Side-chain replacements in a minibinder against a SET domain methyltransferase

The target was a SET domain-containing protein-lysine N-methyltransferase from Verrucomicrobiae.

Target sequence: MKKDNTVPSESEPCDSKWCEIRQSGIHGRGLFAKRRIPQGTPVIEYVGEKIDKEESDRRGWARIAYAKKTGDAAVYIFTLNDRFDIDGNVPWNAARLINHSCEPNCEAYIDEDAIWIGSLRDIEKGEELFYNYGFDLESWEDHPCRCGAKRCIGYIAGKEYWTELKRRLVRRNSRKETKANGMPRRKKGVKEA

Starting binder sequence: MEAKEAIDLAVFALKTFGNHPIKQSAARSLVRNFGVTAEEIEKVKDERLRRIARRYLKEMGRI

Predicted structure:
């Protein structure tokens, strides 16, 4: 039973006329359109505490230790600019619940020192909202994607990296029949202590 | 926290958190907060950590 059923006054409002929190068939909770959303709509602001990079580093380190101990790797800190980040780990930031998709219907953008989630196309009532999380390729093999989209690239990666990622996938497939080993990876070495 | 423990957490962070600011914070914390040296990084057996940590150390002007 999830928290939103257990604490009914919660405390986890969704302050957008466009969307509401529901259980996602993909992962945990998500945001869903509660009415038709026209393309180009500022759907919901990603809100939270504006923090400088020193405080962001301190919170980030604490979150790393927590994630390793508990397995809860959710991260809510968003880059705002060179001086500040937004820590969106607050119950009134429903945008923190938006899941990743390789075929997103939303995008995150910055407008006048605010982070917004905006629609990329018309979104029908009842559709789940998604944006591309924008992961780089430094550890791409550790981040498989099961978003279910028809054109899912198989890994969580920002769109700007897809050309390079496709090249890597082609090379890896070609190497399956060669003496060159697949790279050793995905060991539980992080859990060594 | 000891340097070895901090390195293990950083490996976890670099593999777990994609392009979040927390990933960059992990590399900075090793150098700034826990005093992990370039020499200590080079002794780590995980080749991925060494490569990523060297990149961050270079960006920070430490190597």
């Amino acid at each position: 039973m999830k928290k939103d059923n257990t604490v009914p006054s919660e405390s986890e409002p969704c302050d957008s006329k466009w969307c509401e929190i529901r259980q996602s068939g993909i992962h945990g909770r998500g945001l869903f359109a509660k009415r038709r959303i026209p393309q180009g709509t500022p759907v919901i602001e990603y809100v939270g505490e504006k923090i400088d990079k020193e405080e962001s580093d301190r919170r980030g380190w604490a979150r790393i230790a927590y994630a390793k101990k508990t397995g809860d790797a959710a991260v809510y800190i968003f880059t705002l600019n060179d001086r500040f980040d937004i820590d969106g780990n607050v119950p009134w930031n429903a945008a923190r619940l938006i899941n990743h998709s390789c075929e997103p219907n939303c995008e995150a953008y910055i407008d006048e020192d605010a982070i917004w989630i905006g629609s990329l196309r018309d979104i029908e009532k009842g559709e789940e909202l998604f944006y591309n999380y924008g992961f780089d390729l430094e550890s791409w093999e550790d981040h498989p994607c099961r978003c279910g989209a028809k054109r899912c690239i198989g890994y969580i990666a920002g769109k700007e990296y897809w050309t390079e990622l496709k090249r890597r996938l082609v090379r890896r497939n070609s190497r399956k029949e060669t003496k060159a080993n697949g790279m050793p990876r995905r060991k539980k070495g992080v859990k060594e202590a | 926290m000891e340097a070895k423990e901090a390195i293990d957490l950083a490996v976890f962070a670099l593999k777990t958190f994609g392009n979040h600011p927390i990933k960059q914070s992990a590399a900075r914390s090793l150098v700034r907060n826990f005093g992990v040296t370039a020499e200590e990084i080079e002794k780590v057996k995980d080749e991925r950590l060494r490569r990523i940590a060297r990149r961050y150390l270079k960006e920070m002007g430490r190597i």

All structures and binding outcomes described here were computed, not measured.

1. The binder replacements F12Y and K23M were predicted to diminish binding. In the parent, here the starting binder, F12 on helix 1 lay against target I64, A67 and K68, while K23 on helix 2 formed a salt bridge with target D136. The mutant added a hydroxyl to the ring and removed the charge, but it could not be placed reliably on the target, leaving the cause open.

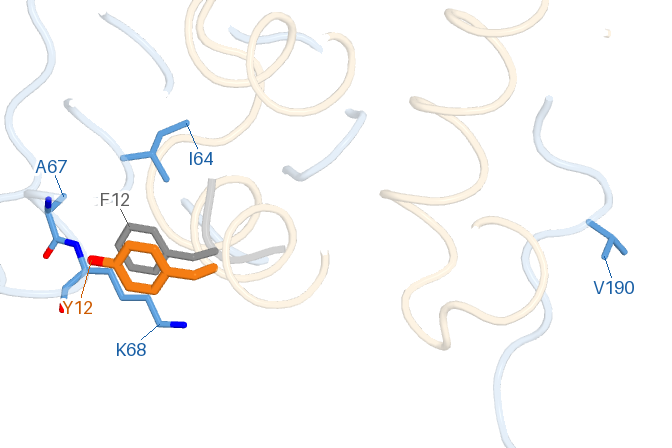
F12Y, with the old side chain in gray, the new one in orange, and target I64, A67, K68 and V190 in blue. Throughout, dashed lines are the polar contacts of just the one model drawn; the text goes by what most predictions agree on, which may be fewer bonds.

2. With S25F and R51A, predicted binding was weaker. Binder S25 on helix 2 had hydrogen-bonded to target D57, and R51 on helix 4 had paired with target E138. The mutant's position was uncertain, but neither new side chain could offer these carboxylates a polar partner.

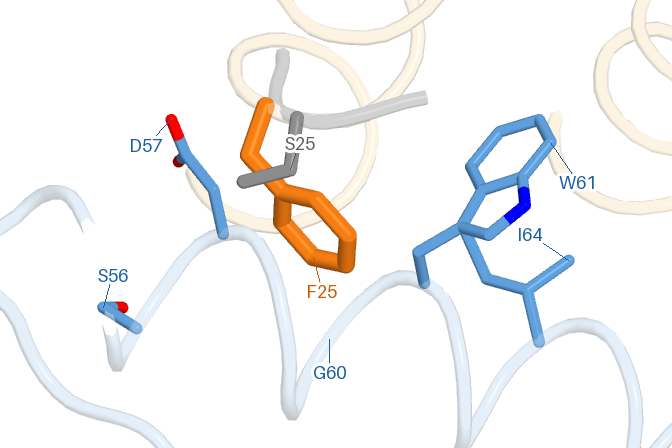
S25F with target S56, D57, G60, W61 and I64.

3. R55E was predicted to be tolerated, with about the same binding, and the parent was kept. Reversing this charge on helix 4 removed a salt bridge to target E138. Binder I52 also left that glutamate, and binder R48 lost its bridge to target D142. The lack of a penalty suggested that these contacts contributed little in this parent.

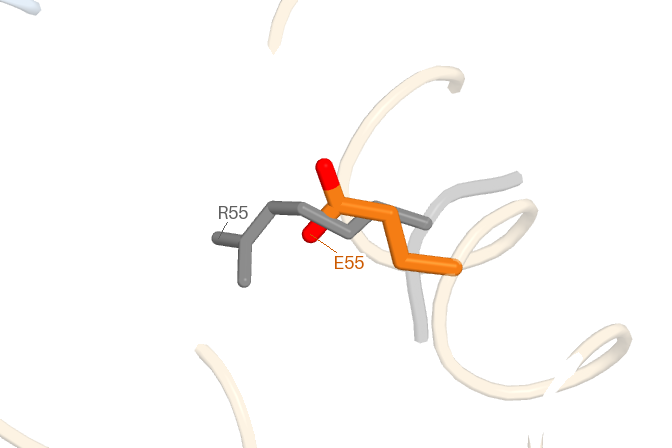
R55E, with the old binder laid onto the new pose and no target residue near enough to draw.

4. Predicted affinity decreased with F12D and F17N. Binder F12 had covered target I64, A67 and K68, and F17, in the following loop, had met target I64, A73 and V75. No dependable complex emerged, possibly because smaller, polar side chains covered this largely nonpolar surface poorly when introduced together.

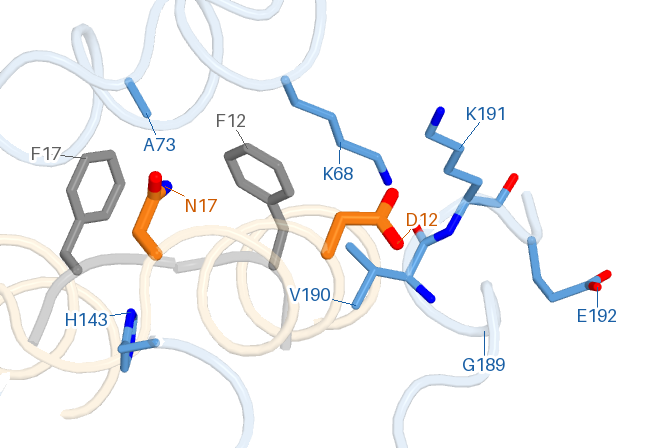
F12D and F17N laid onto the parent's pose, with target residues including K68, A73 and H143.

5. The mutant carrying K15T and R48D was predicted to bind more weakly. Binder K15 on helix 1 had only grazed target S139, D142 and H143, whereas R48 on helix 4 had formed a salt bridge with target D142. That bridge had vanished without cost in mutant 3, so repulsion from the new aspartate, or threonine's poor fit to a helix, may have mattered more. The pose was too uncertain to tell.

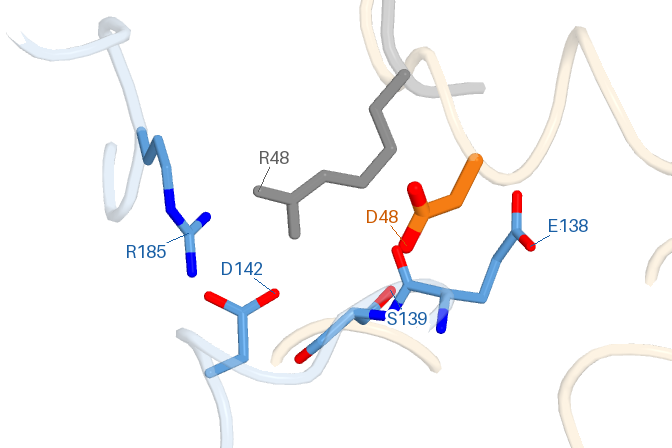
R48D laid onto the parent's pose, with target E138, S139, D142 and R185.

6. D8V with I22T was predicted to be damaging. Binder D8 on helix 1 had scarcely reached target K68, but I22 on helix 2 had nestled among target G60, I64 and V75. A smaller, hydroxyl-bearing side chain in that nonpolar site was a plausible cause, although the mutant gave no trustworthy pose.

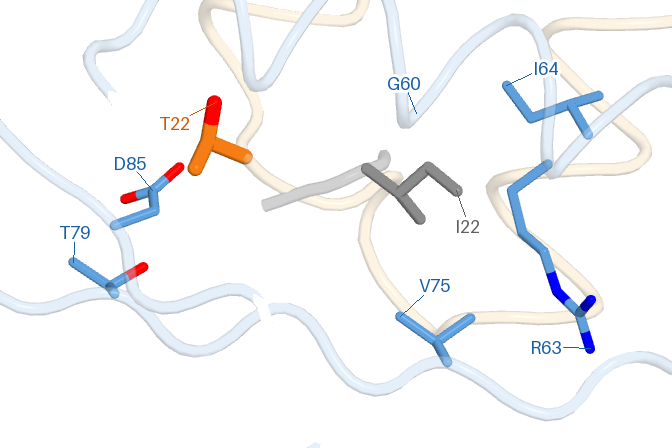
I22T laid onto the parent's pose, with target residues including G60, I64 and V75.

7. H20N was predicted to boost binding, and this mutant became the parent. In the binder loop before helix 2, histidine had rested on target V75, whereas the smaller asparagine only brushed target D136. These contacts did not explain the gain.

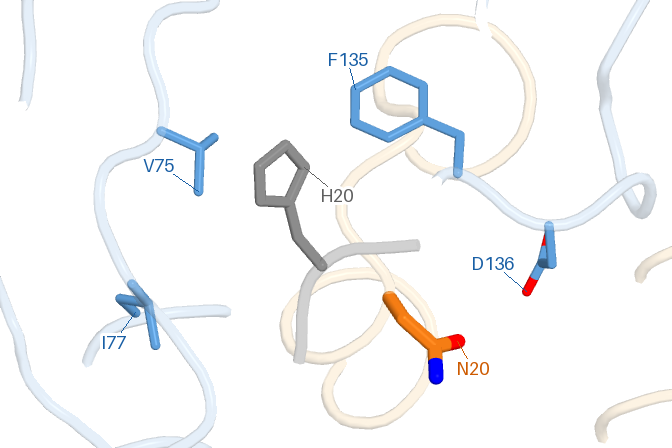
H20N with target V75, I77, F135 and D136.

8. Combining K23M with K43E made predicted binding weaker than that of the new parent. Binder position 23 gave up its salt bridge to target D136, and the methionine found no lasting partner. Position 43 on helix 3 stayed out of the interface. The uncompensated loss of the bridge may have been responsible, though an indirect effect of K43E could not be excluded.

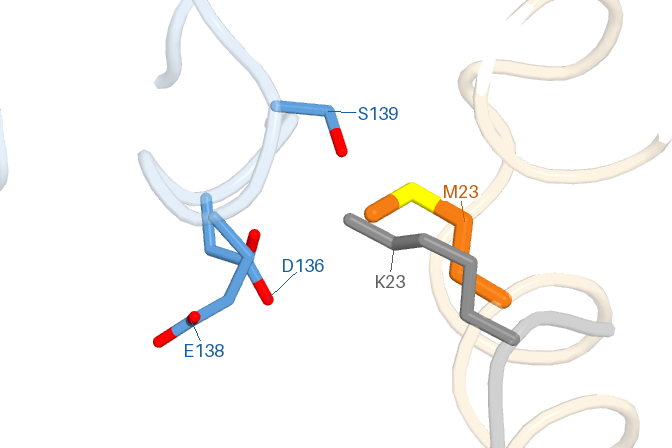
K23M with target D136, E138 and S139.

9. A26V and F34M were predicted to diminish binding greatly. Binder A26 on helix 2 had sat just within reach of target W61 and I64, and loop residue F34 had leaned on the same tryptophan. The branched valine may have crowded the target helix, or the aromatic contact may have been missed; no reliable pose distinguished the two.

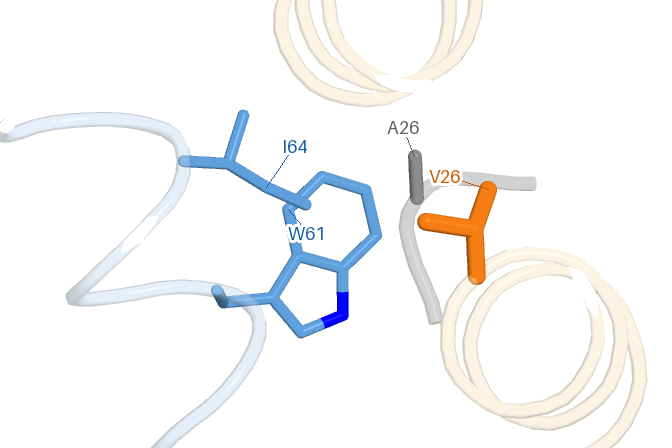
A26V with target W61 and I64.

10. With I7L and K23M, predicted affinity increased greatly, and both replacements were carried forward. Position 7 on helix 1 had no lasting target contact before or after. Position 23 again lost its bridge to target D136, but this time the binder shifted and M23 settled against target I64 and V75. Binder N19 gained contact with target D136, binder I22 moved from target G60 to I77 and D85, and binder L9 left target W61 and K68. Methionine thus appeared useful when it reached nonpolar partners, which it had not done in mutant 8. Since K23M had also featured in mutant 1 without benefit, and I7L was never tried alone, the credit belonged to the pair.

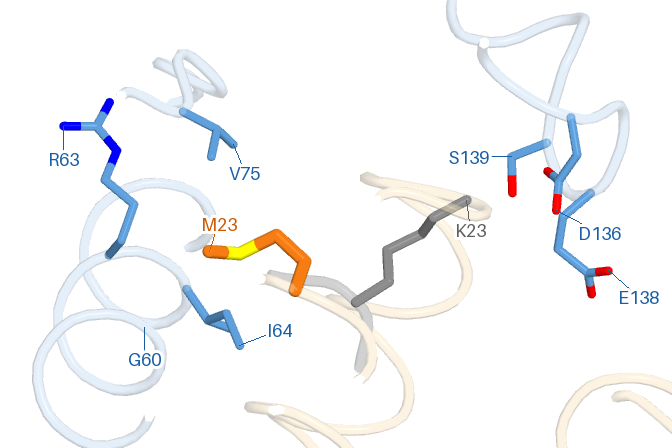
K23M with target residues including I64, V75 and D136.

11. F17Q together with A53V was predicted to be advantageous, and the mutant became the parent. Binder F17 had touched target A67, A73 and V75; glutamine kept the A73 contact and added a hydrogen bond to its backbone. Position 53 on helix 4 remained outside the interface. Binder N19 traded its packing against target D136 for a main-chain hydrogen bond with it, met target H143 and bonded to the backbone of target I156, while binder I22 left target D85. The new hydrogen bonds plausibly outweighed the lost packing, though neither replacement was tested alone.

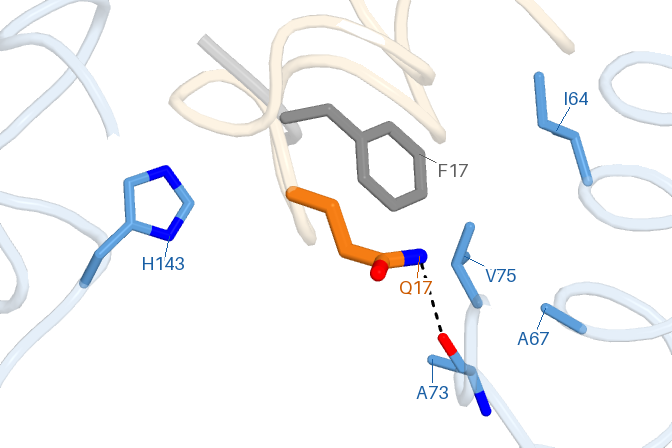
F17Q with target I64, A67, A73, V75 and H143.

12. The G18L mutant was predicted to bind far more weakly. The backbone of this binder loop glycine had hydrogen-bonded to target H143, whereas leucine held no stable contact. Binder Q17 lost its hold on target A73, and binder N19 lost its main-chain bond to target D136. New contacts from binder N19 to target H143 and from binder M23 to target G60 did not compensate. Glycine probably allowed a loop shape that leucine could not adopt.

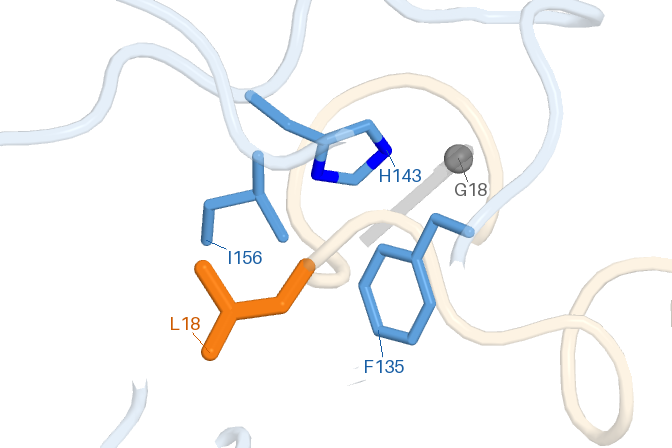
G18L, with the old binder laid onto the new pose, beside target F135, H143 and I156.

13. Predicted binding was much weaker with Q24K and S25H. On binder helix 2, Q24 had hydrogen-bonded to target D136 and S25 to target D57. Lysine and histidine could in principle also partner aspartates, so size or geometry may have been the obstacle, but the mutant's placement was too doubtful to show it.

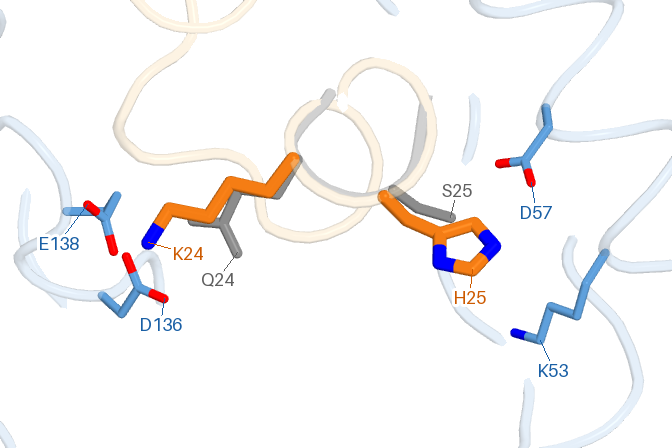
Q24K and S25H laid onto the parent's pose, with target K53, D57, D136 and E138.

14. K15R with F34A was predicted to be severely damaging. Binder position 15 remained peripheral, with arginine just skimming target H143. Alanine at 34 lost the ring's contact with target W61, and binder R32 lost its salt bridge to target D57, although binder R48 gained contact with target E141. Together with mutant 9, this suggested a role for the aromatic ring at 34 without isolating it.

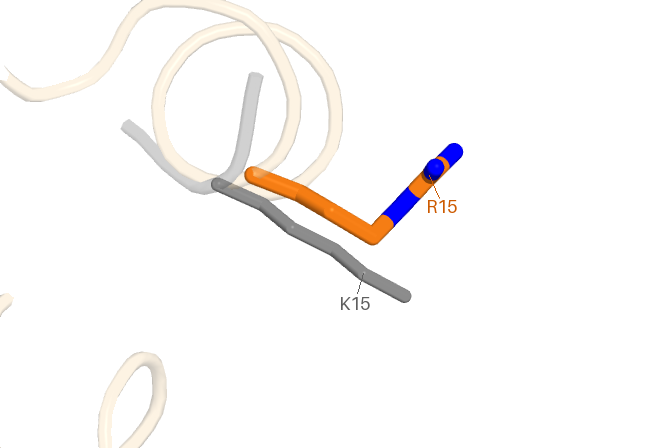
K15R, with no target residue near enough to draw.

15. With A26G and I52L, predicted affinity decreased sharply. Binder A26 had fitted against target G60, its backbone hydrogen-bonding to target W61, and I52 on helix 4 had lain against target E138. No credible pose was obtained. Glycine may have loosened helix 2 and left a gap, though leucine's different branching could also have counted.

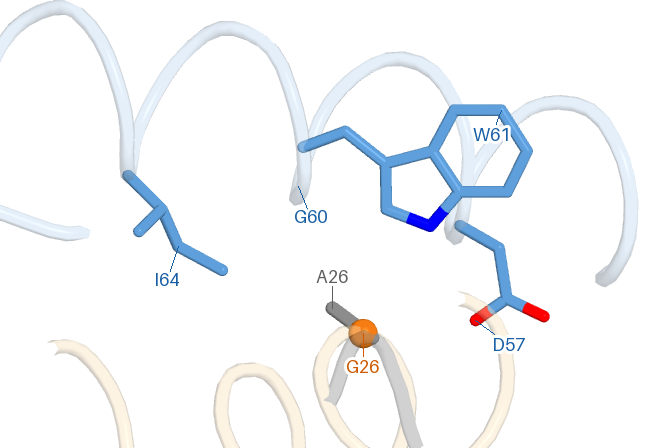
A26G laid onto the parent's pose, with target D57, G60, W61 and I64.

16. F12L and Q17G were predicted to diminish binding greatly. Binder F12 had rested against target A67 and K68, and binder Q17 had bonded to the backbone of target A73. The mutant's contacts were unresolved, but leucine lacked the broad, flat ring and glycine lacked the side-chain amide, so either could have contributed.

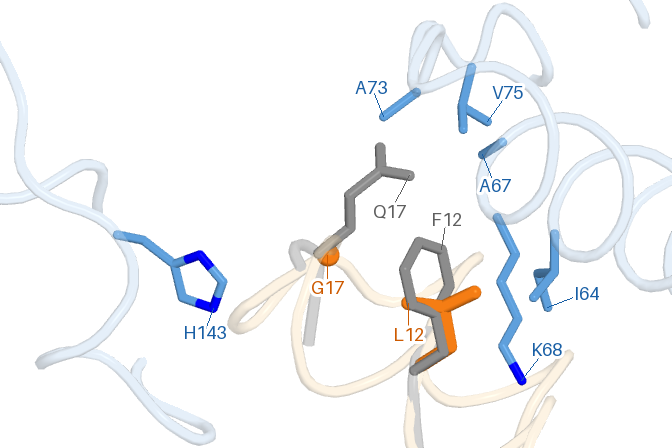
F12L and Q17G laid onto the parent's pose, with target residues including A67, K68 and A73.

17. The mutant with N20M and I52K was predicted to bind much more weakly. In the parent, loop residue N20 lay against target F135, and I52 against target E138. Methionine beside a ring and lysine beside a carboxylate were chemically reasonable, yet no well-defined complex resulted, and the earlier contacts did not explain why.

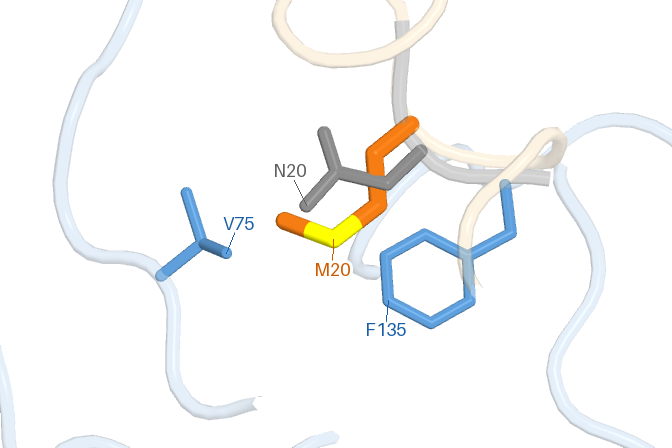
N20M with target V75 and F135.

The best design was mutant 11, which carried I7L, F17Q, H20N, K23M and A53V. It was predicted to bind far more tightly than the starting binder, and its interface was modelled with confidence.

Final binder sequence: MEAKEALDLAVFALKTQGNNPIMQSAARSLVRNFGVTAEEIEKVKDERLRRIVRRYLKEMGRI

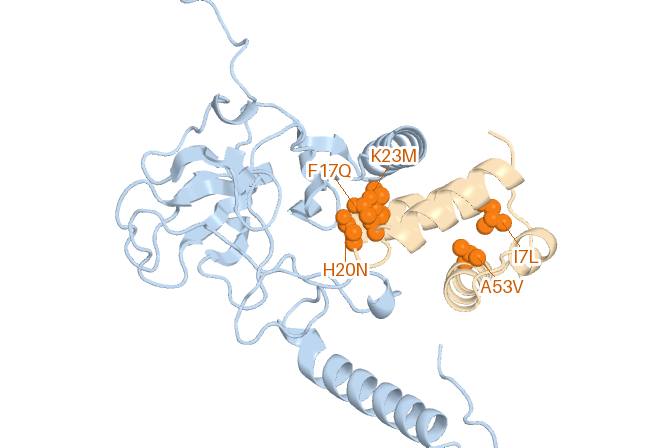
The final complex, with the target in pale blue, the binder in pale orange and the side chains that differ from the start as orange spheres.

The predictions favored nonpolar side chains along the target helix bearing W61, I64 and K68 and on nearby target V75 and I77. Binder L9, A13, I22, M23 and L30 supplied these, along with the aromatic F12 and F34, although M23 was favored only alongside I7L. They also favored a compact, polar binder loop of Q17, G18, N19 and N20, which hydrogen-bonded to target A73, D136, H143 and I156. On binder helix 2, the preferred design kept a small alanine at 26, with Q24 as a partner for target D136, and S25 and R32 for target D57. The salt bridges of binder R48 and R55 appeared dispensable, at least in the starting design.

The clearest thing to avoid was bulk at binder position 18. Less certainly, because these replacements came in pairs, the predictions disfavored large rings at 25, threonine at 22, methionine at 20, and departures from F12, A26 and F34.